Interviewer: The target is DELTA-miturgitoxin-Cp1a, from Cheiracanthium punctorium.

Target sequence: GKTCIERNKECTNDRHGCCRGKIFKDKCTCVKNGKTEKCVCTQKKWAKIIESYIGDIPALPKPVDDKCVPKHADCSKRKDDCCKGGIFKYQCKCYDMYDDDGEKTDLCGCVSPVEHQAIEGALRIAKKLIGDRW

Starting minibinder: NKVERKLEKLNKVIKAQFEFAREIVKKNGPQTYDDVLPGNFLGLALVFDMMFHDVDLDKEDKAFKVFMKRFNENAEKFKEFVEKLKQ

Modelled complex:
Amino acid sequence: GKTCIERNKECTNDRHGCCRGKIFKDKCTCVKNGKTEKCVCTQKKWAKIIESYIGDIPALPKPVDDKCVPKHADCSKRKDDCCKGGIFKYQCKCYDMYDDDGEKTDLCGCVSPVEHQAIEGALRIAKKLIGDRW
Amino acid sequence: NKVERKLEKLNKVIKAQFEFAREIVKKNGPQTYDDVLPGNFLGLALVFDMMFHDVDLDKEDKAFKVFMKRFNENAEKFKEFVEKLKQ
């Protein structure tokens, strides 16, 4: 749907609906509660490590009077506002993502043009080689 | 089993993507390595994220270690390729 399930909220009836952290989607993780199974959206360990490394980059949204979107940050609502990365301004690029149910979701981030080619390449090659059965 | 089949498919994607990465660097110059390698990692990590979303969390964490091993093996070869281009 139009809204995702926040971290630590119940997802038992919508196993693929968890929100994305900075980059990677939270996983609907299930725990047995007596005879029933209850599932909540949780951050994956490997995703936490990668996203914490990115979070140590000084592009965090802090009270610096900085009007640009930092590298890899979500630019969905500010597509023209990516920060400059050395010589070149980063560009907001969106990638079509699919889950197990085939539902399309978008991930938009500020990237260099060449980095964009590599990211898009991986997604296209995956779709070609794996097909529609992820 | 499902995890093994997913990892086998993922390994094929990793290899193909690094072949594409070599093409990018050949076309744009070896100085683009610094952007292509992180892009390869992020793109392939996103593929992993999508592929393993239906896998139990503990099994996914173990699979990620295998993914990292395969990624690093290919990245070493990619680095060697790029160094030869500088010559």

All structures and binding outcomes here are predictions, with no measurements behind them.

What does D35Q, in the binder's second helix, do?

Designer: It is predicted to leave binding about the same, so the starting design remains the running best. Asp35 rests against the target's Val114. Glutamine keeps that contact and adds a hydrogen bond to target Ser112, but some packing elsewhere disappears, which may offset the gain.

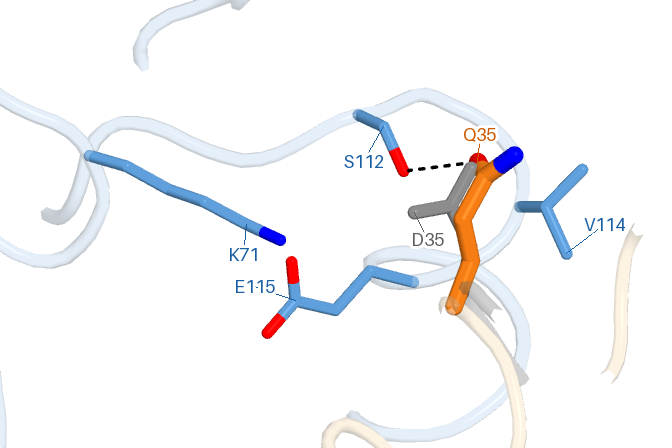
D35Q is shown with the old side chain in gray, the new one in orange, and target residues including Ser112 and Val114 in blue. In every panel, a dashed line is a polar contact in that particular model; the discussion ignores those that don't recur across predictions.

Interviewer: What about M50W, further along that helix?

Designer: The predicted stability of the complex hardly moves, and methionine stays. It lies against the target's Met97, Tyr98 and Trp134. Tryptophan trades Met97 for target Arg133 and hydrogen bonds to the backbones of Tyr98 and Trp134, while binder Val47 loses touch with Trp134.

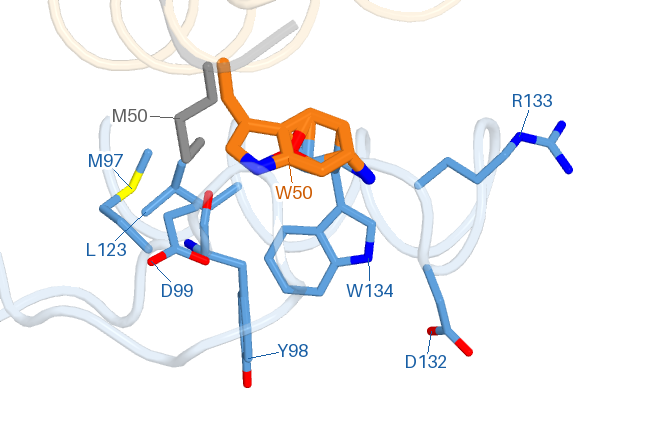
M50W is shown among target Met97, Tyr98, Arg133 and Trp134.

Interviewer: And D61E, in the third helix?

Designer: This change is predicted to boost binding, and the design becomes the running best. Asp61 only grazes the target's Trp46, whereas Glu61 hydrogen bonds to the backbones of target Lys45 and Trp46 and packs against Lys45. The charge is the same, so the benefit probably comes from the reach of an extra methylene group.

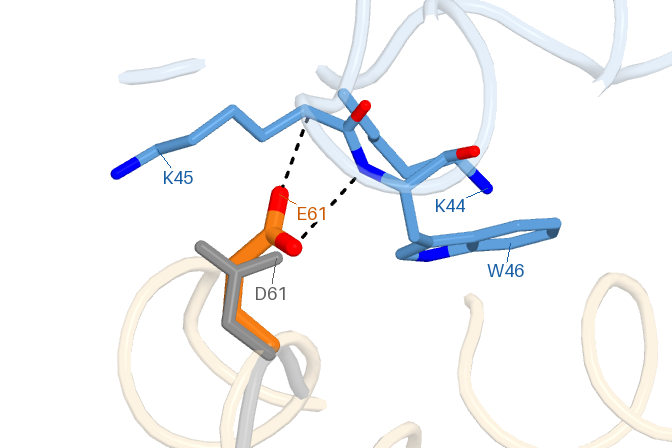
D61E appears beside target Lys44, Lys45 and Trp46.

Interviewer: With Glu61 in place, how does P38Y fare in the second helix?

Designer: Predicted binding holds level, so proline stays. Pro38 has only a glancing contact with the target's Glu115, and tyrosine reaches target Ile57. Hydrogen bonds to target Lys25 and Lys27 drop out elsewhere, possibly cancelling the value of the new packing.

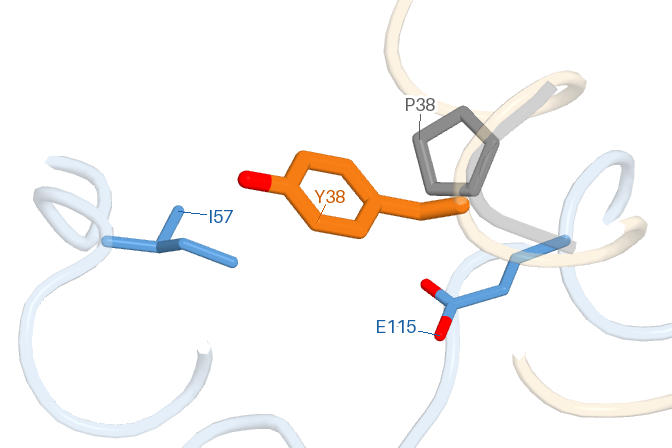
P38Y is drawn with target Ile57 and Glu115.

Interviewer: What happens with F52Q, at the end of that helix?

Designer: It is predicted neither to stabilize nor to destabilize the complex, and is not kept. Phe52 uses its backbone to hydrogen bond with the target's Lys27. Glutamine instead bonds to target Lys44 and leans on Trp46, and the binder shifts into a different but apparently comparable position.

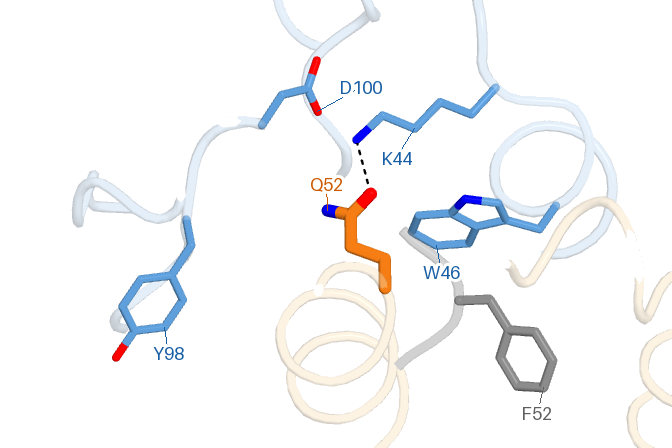
F52Q is shown near target Lys44, Trp46, Tyr98 and Asp100.

Interviewer: How about Q17H, in the first helix?

Designer: Binding is predicted to be much the same, and Gln17 stays. Both side chains hydrogen bond to the backbones of the target's Ala118 and Ala122. Histidine's ring nitrogens seem able to stand in for the glutamine amide along this target helix.

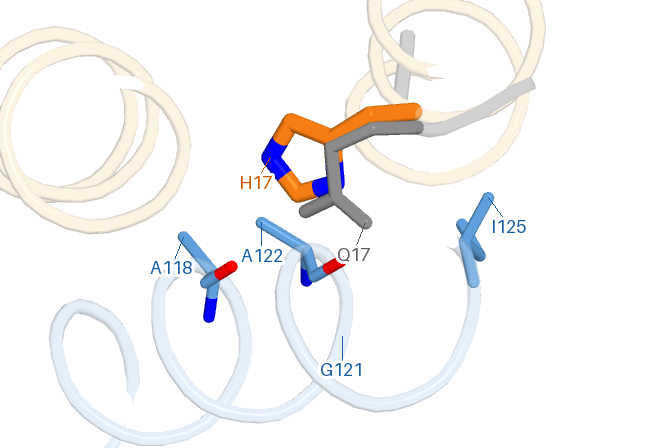
Q17H appears with target Ala118, Gly121, Ala122 and Ile125.

Interviewer: What does N40T do in the second helix?

Designer: It makes no real difference to predicted binding, so it is set aside. Asparagine and threonine both just brush the target's Ala118, suggesting that neither contributes much to the interface.

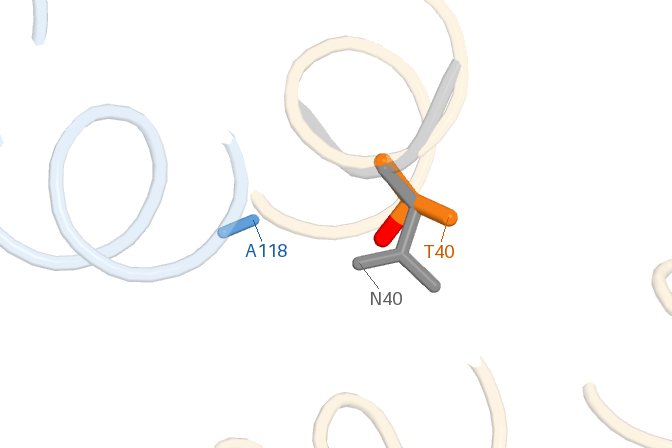
N40T is shown next to target Ala118.

Interviewer: And H53N, in the loop after that helix?

Designer: The complex is predicted to be about as stable as before, and histidine remains. His53 touches the target's Lys25 and Asp100, and its backbone bonds to target Lys27. Asparagine keeps the same partners, now with a hydrogen bond to Asp100, which looks like an even exchange.

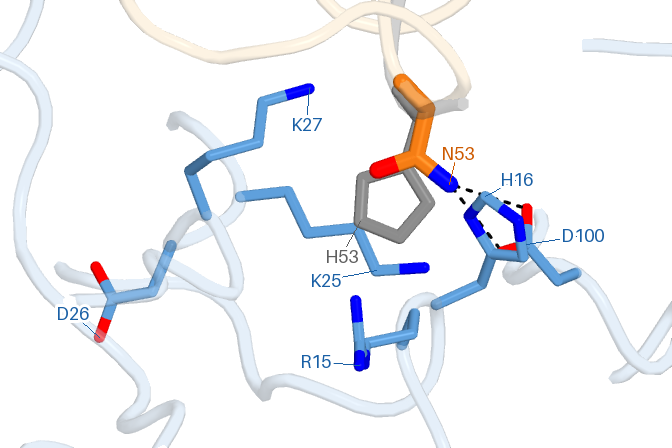
H53N is drawn among target residues including Lys25, Lys27 and Asp100.

Interviewer: Back at binder position 50, what about M50A?

Designer: Predicted binding is essentially unchanged, and the running best stands. Alanine gives up the target's Met97 and Tyr98 but still touches Trp134. Since both shrinking and enlarging this side chain are tolerated, its bulk seems to matter little.

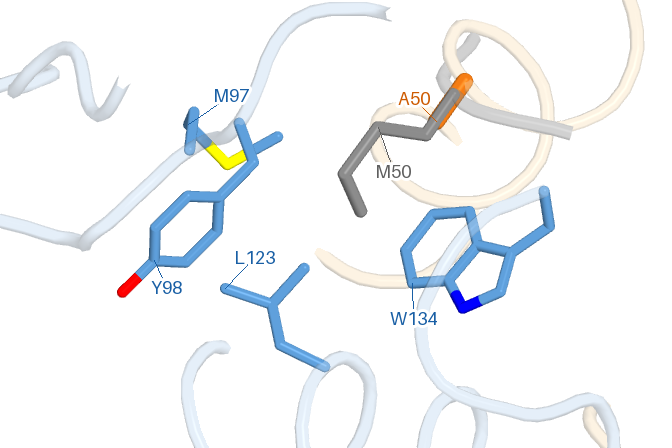
M50A appears with target Met97, Tyr98, Leu123 and Trp134.

Interviewer: What comes of K12F, in the first helix?

Designer: It is predicted to diminish binding, so lysine stays. Either residue only skims the target's Leu129, so the aromatic ring finds no substantial packing there. A few contacts change elsewhere, but they do not clearly explain the decline.

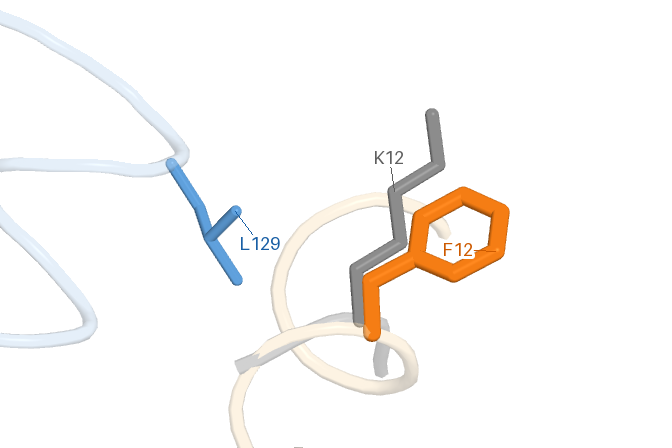
K12F is shown beside target Leu129.

Interviewer: How does L57E fare in the third helix?

Designer: The predicted stability is about equal, and Leu57 is retained. Leucine lies against the target's Lys27 and Lys44. Glutamate keeps the Lys27 contact and hydrogen bonds to target Thr29, but forms no salt bridge despite the nearby lysines.

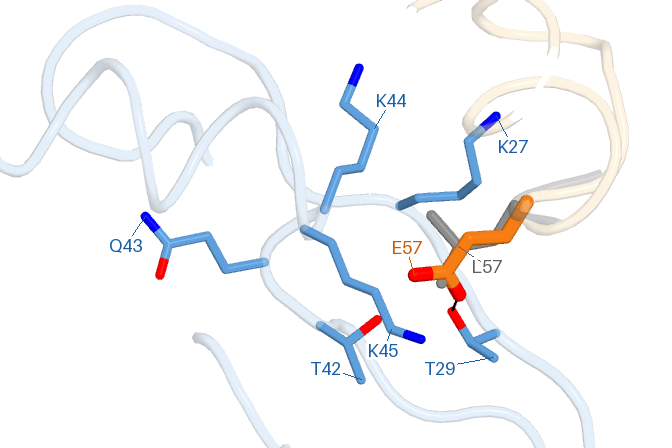
L57E is drawn with target residues including Lys27, Thr29 and Lys44.

Interviewer: And M50E, in the second helix?

Designer: It is predicted neither to boost nor to diminish binding, so Met50 stays. Glutamate forms salt bridges with the target's Arg20 and Lys25 while still touching Met97 and Trp134. The cost of stripping water from a charged group may consume what those bridges offer.

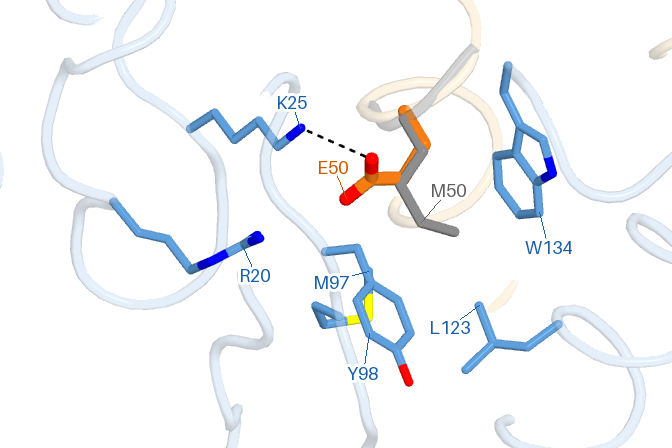
M50E appears among target Arg20, Lys25, Met97 and Trp134.

Interviewer: What about F20H, in the first helix?

Designer: This is predicted to stabilize the complex slightly, and it joins D61E in the running best. Phe20 lies over the target's Gly121 and Ile125. Histidine keeps the Ile125 contact and adds a hydrogen bond to the backbone of target Gln117. A ring that can both pack and donate a hydrogen bond plausibly suits this stretch of accessible backbone.

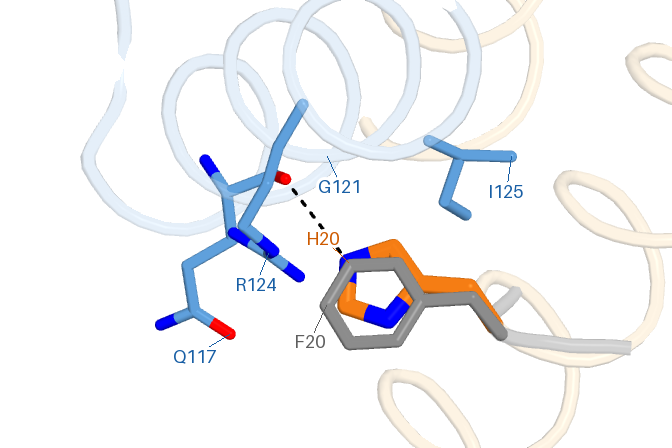
F20H is shown with target Gln117, Gly121, Arg124 and Ile125.

Interviewer: On that design, what does K12L do in the same helix?

Designer: Predicted binding stays where it is, and the change is dropped. Like lysine, leucine hardly reaches the target's Leu129. That suggests losing the positive charge is not enough to explain the phenylalanine result.

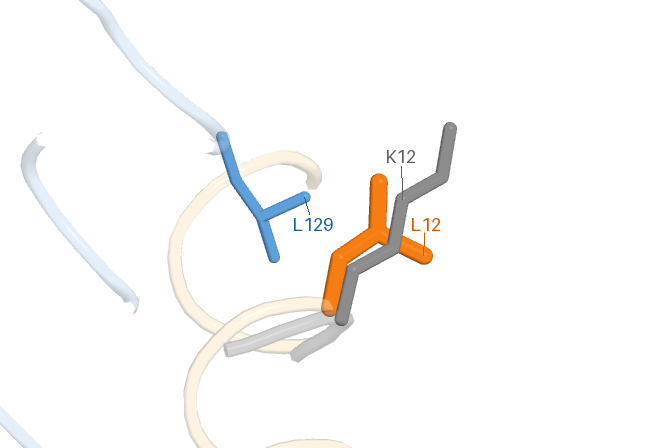
K12L is drawn next to target Leu129.

Interviewer: How about F41L, in the second helix?

Designer: Leucine is predicted to boost binding, and it is carried into the running best. Phe41 contacts the target's Ile50, while Leu41 contacts both Ile50 and target Tyr53. The branched side chain may fit this hydrophobic helical surface better than a flat ring. Binder Asp35 also gains a hydrogen bond to target Ser112.

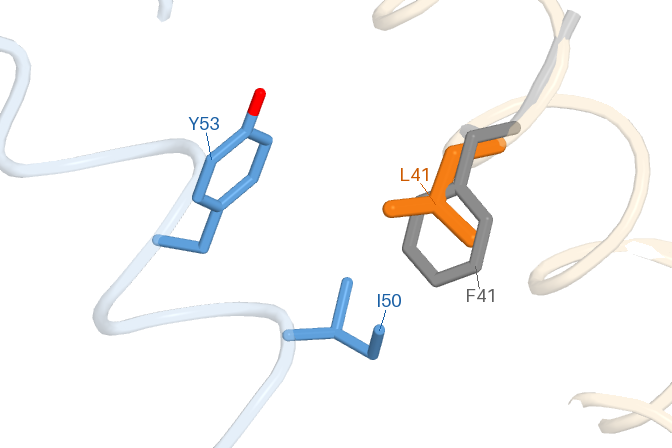
F41L appears beside target Ile50 and Tyr53.

Interviewer: What happens with Q17I, in the first helix?

Designer: The prediction is that it probably diminishes binding, so glutamine stays. Isoleucine preserves the packing against the target's Ala122 and Ile125, but its side chain cannot hydrogen bond to the backbones of Ala118 and Ala122. Histidine keeps those bonds and is tolerated, which points to their loss as the likely cause.

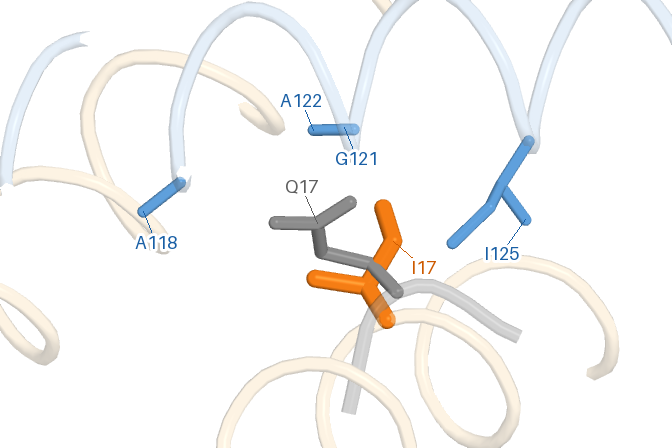
Q17I is shown with target Ala118, Gly121, Ala122 and Ile125.

Interviewer: And V13W, a turn earlier on that helix?

Designer: No clear change in stability is predicted, and valine remains. Val13 sits against the target's Ala126, Leu129 and Ile130. Tryptophan covers target Ala122, Ile125 and Ala126 and bonds to the Ala122 backbone. Binder Gln17 loses its hydrogen bonds to that helix, so the two residues may be competing for one site.

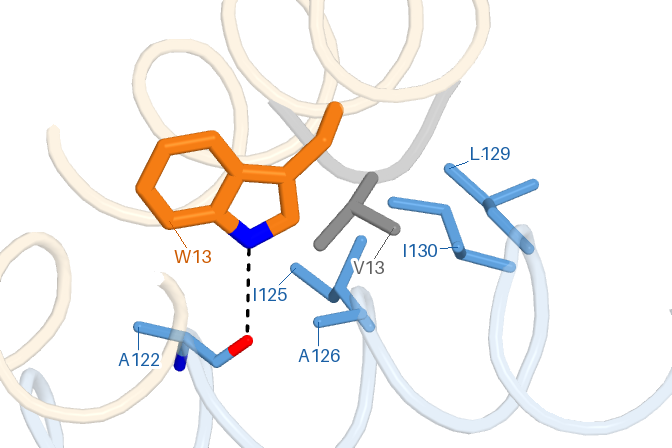
V13W is drawn with target Ala122, Ile125, Ala126, Leu129 and Ile130.

Interviewer: What does A45E do in the second helix?

Designer: It is predicted to destabilize the complex, though with some doubt, and is not kept. Ala45 rests on the target's Phe24. Glutamate keeps that contact and adds salt bridges to target Arg20 and Lys44 and a bond to the Lys25 backbone. However, the binder shifts, and its first helix loses several contacts, including Gln17's bond to target Ala118. Making room for the longer side chain may cost more than the new interactions return.

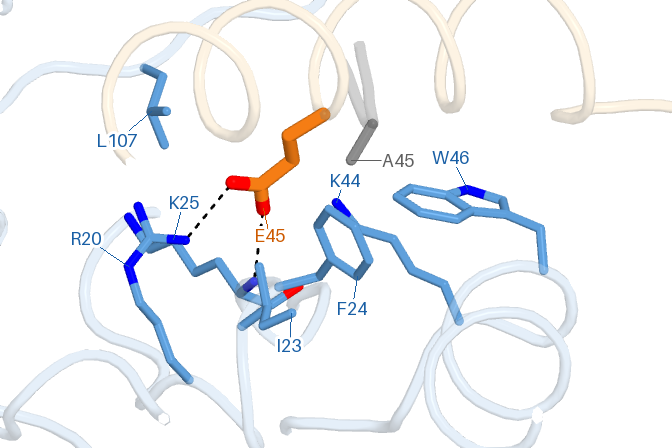
A45E is shown with the old binder laid onto the new pose, near target Arg20, Phe24, Lys25 and Lys44.

Interviewer: How does K6G fare, early in the first helix?

Designer: It is predicted to diminish binding, so Lys6 stays. Lysine makes only light contact with the target's Trp134, and glycine has no lasting contact at all. Binder Val47 also loses target Leu123. These are small differences, and glycine's tendency to loosen helices may be the better explanation.

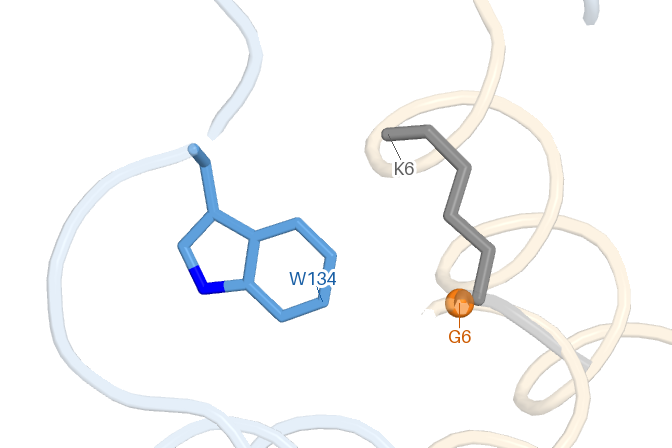
K6G appears near target Trp134.

Interviewer: Which design is best overall?

Designer: The one carrying F20H+F41L+D61E. Together these changes are predicted to boost binding greatly over the starting design, and the interface is modelled with confidence.

Final sequence: NKVERKLEKLNKVIKAQFEHAREIVKKNGPQTYDDVLPGNLLGLALVFDMMFHDVDLDKEEKAFKVFMKRFNENAEKFKEFVEKLKQ

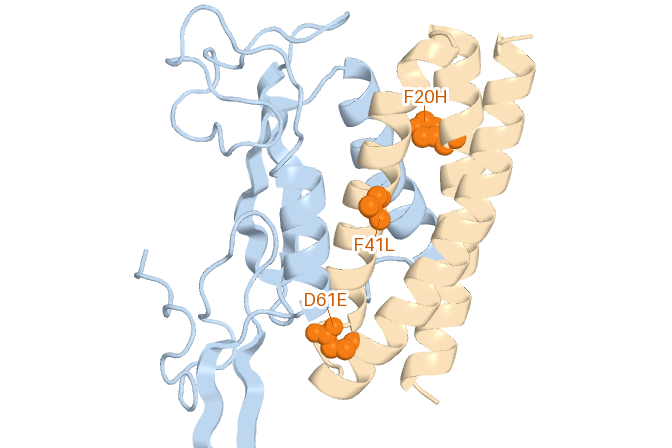
The whole final complex is shown with the target in pale blue, the binder in pale orange, and the side chains that differ from the start as orange spheres.

Interviewer: So what does this target want from a binder?

Designer: The predictions favor a broad hydrophobic face supported by side chains that hydrogen bond to the target's backbone. Binder Val13, Ile24, Leu44 and Val47 line the target helix running from Val114 to Ile130. Binder Ala45 and Leu46 cover target Phe24, and binder Phe48 and Phe64 meet target Trp46. Binder Asp49 and Glu60 form salt bridges with target Lys44, and Glu60 also pairs with Lys27. Most of these positions are never varied, so their importance is inferred from contacts alone.

The changes give more direct guidance. On the binder, the predictions favor a hydrogen-bonding glutamine or histidine at 17, histidine by a small margin at 20, leucine over phenylalanine at 41, and the longer reach of glutamate at 61. Position 50 accepts small, large and acidic side chains alike.

They disfavor glycine at 6 and phenylalanine at 12, and probably isoleucine at 17 and glutamate in place of the small Ala45. Extra hydrogen bonds or salt bridges alone often bring no predicted gain. The favored changes add a contact while leaving the binder's position and the rest of the interface largely intact.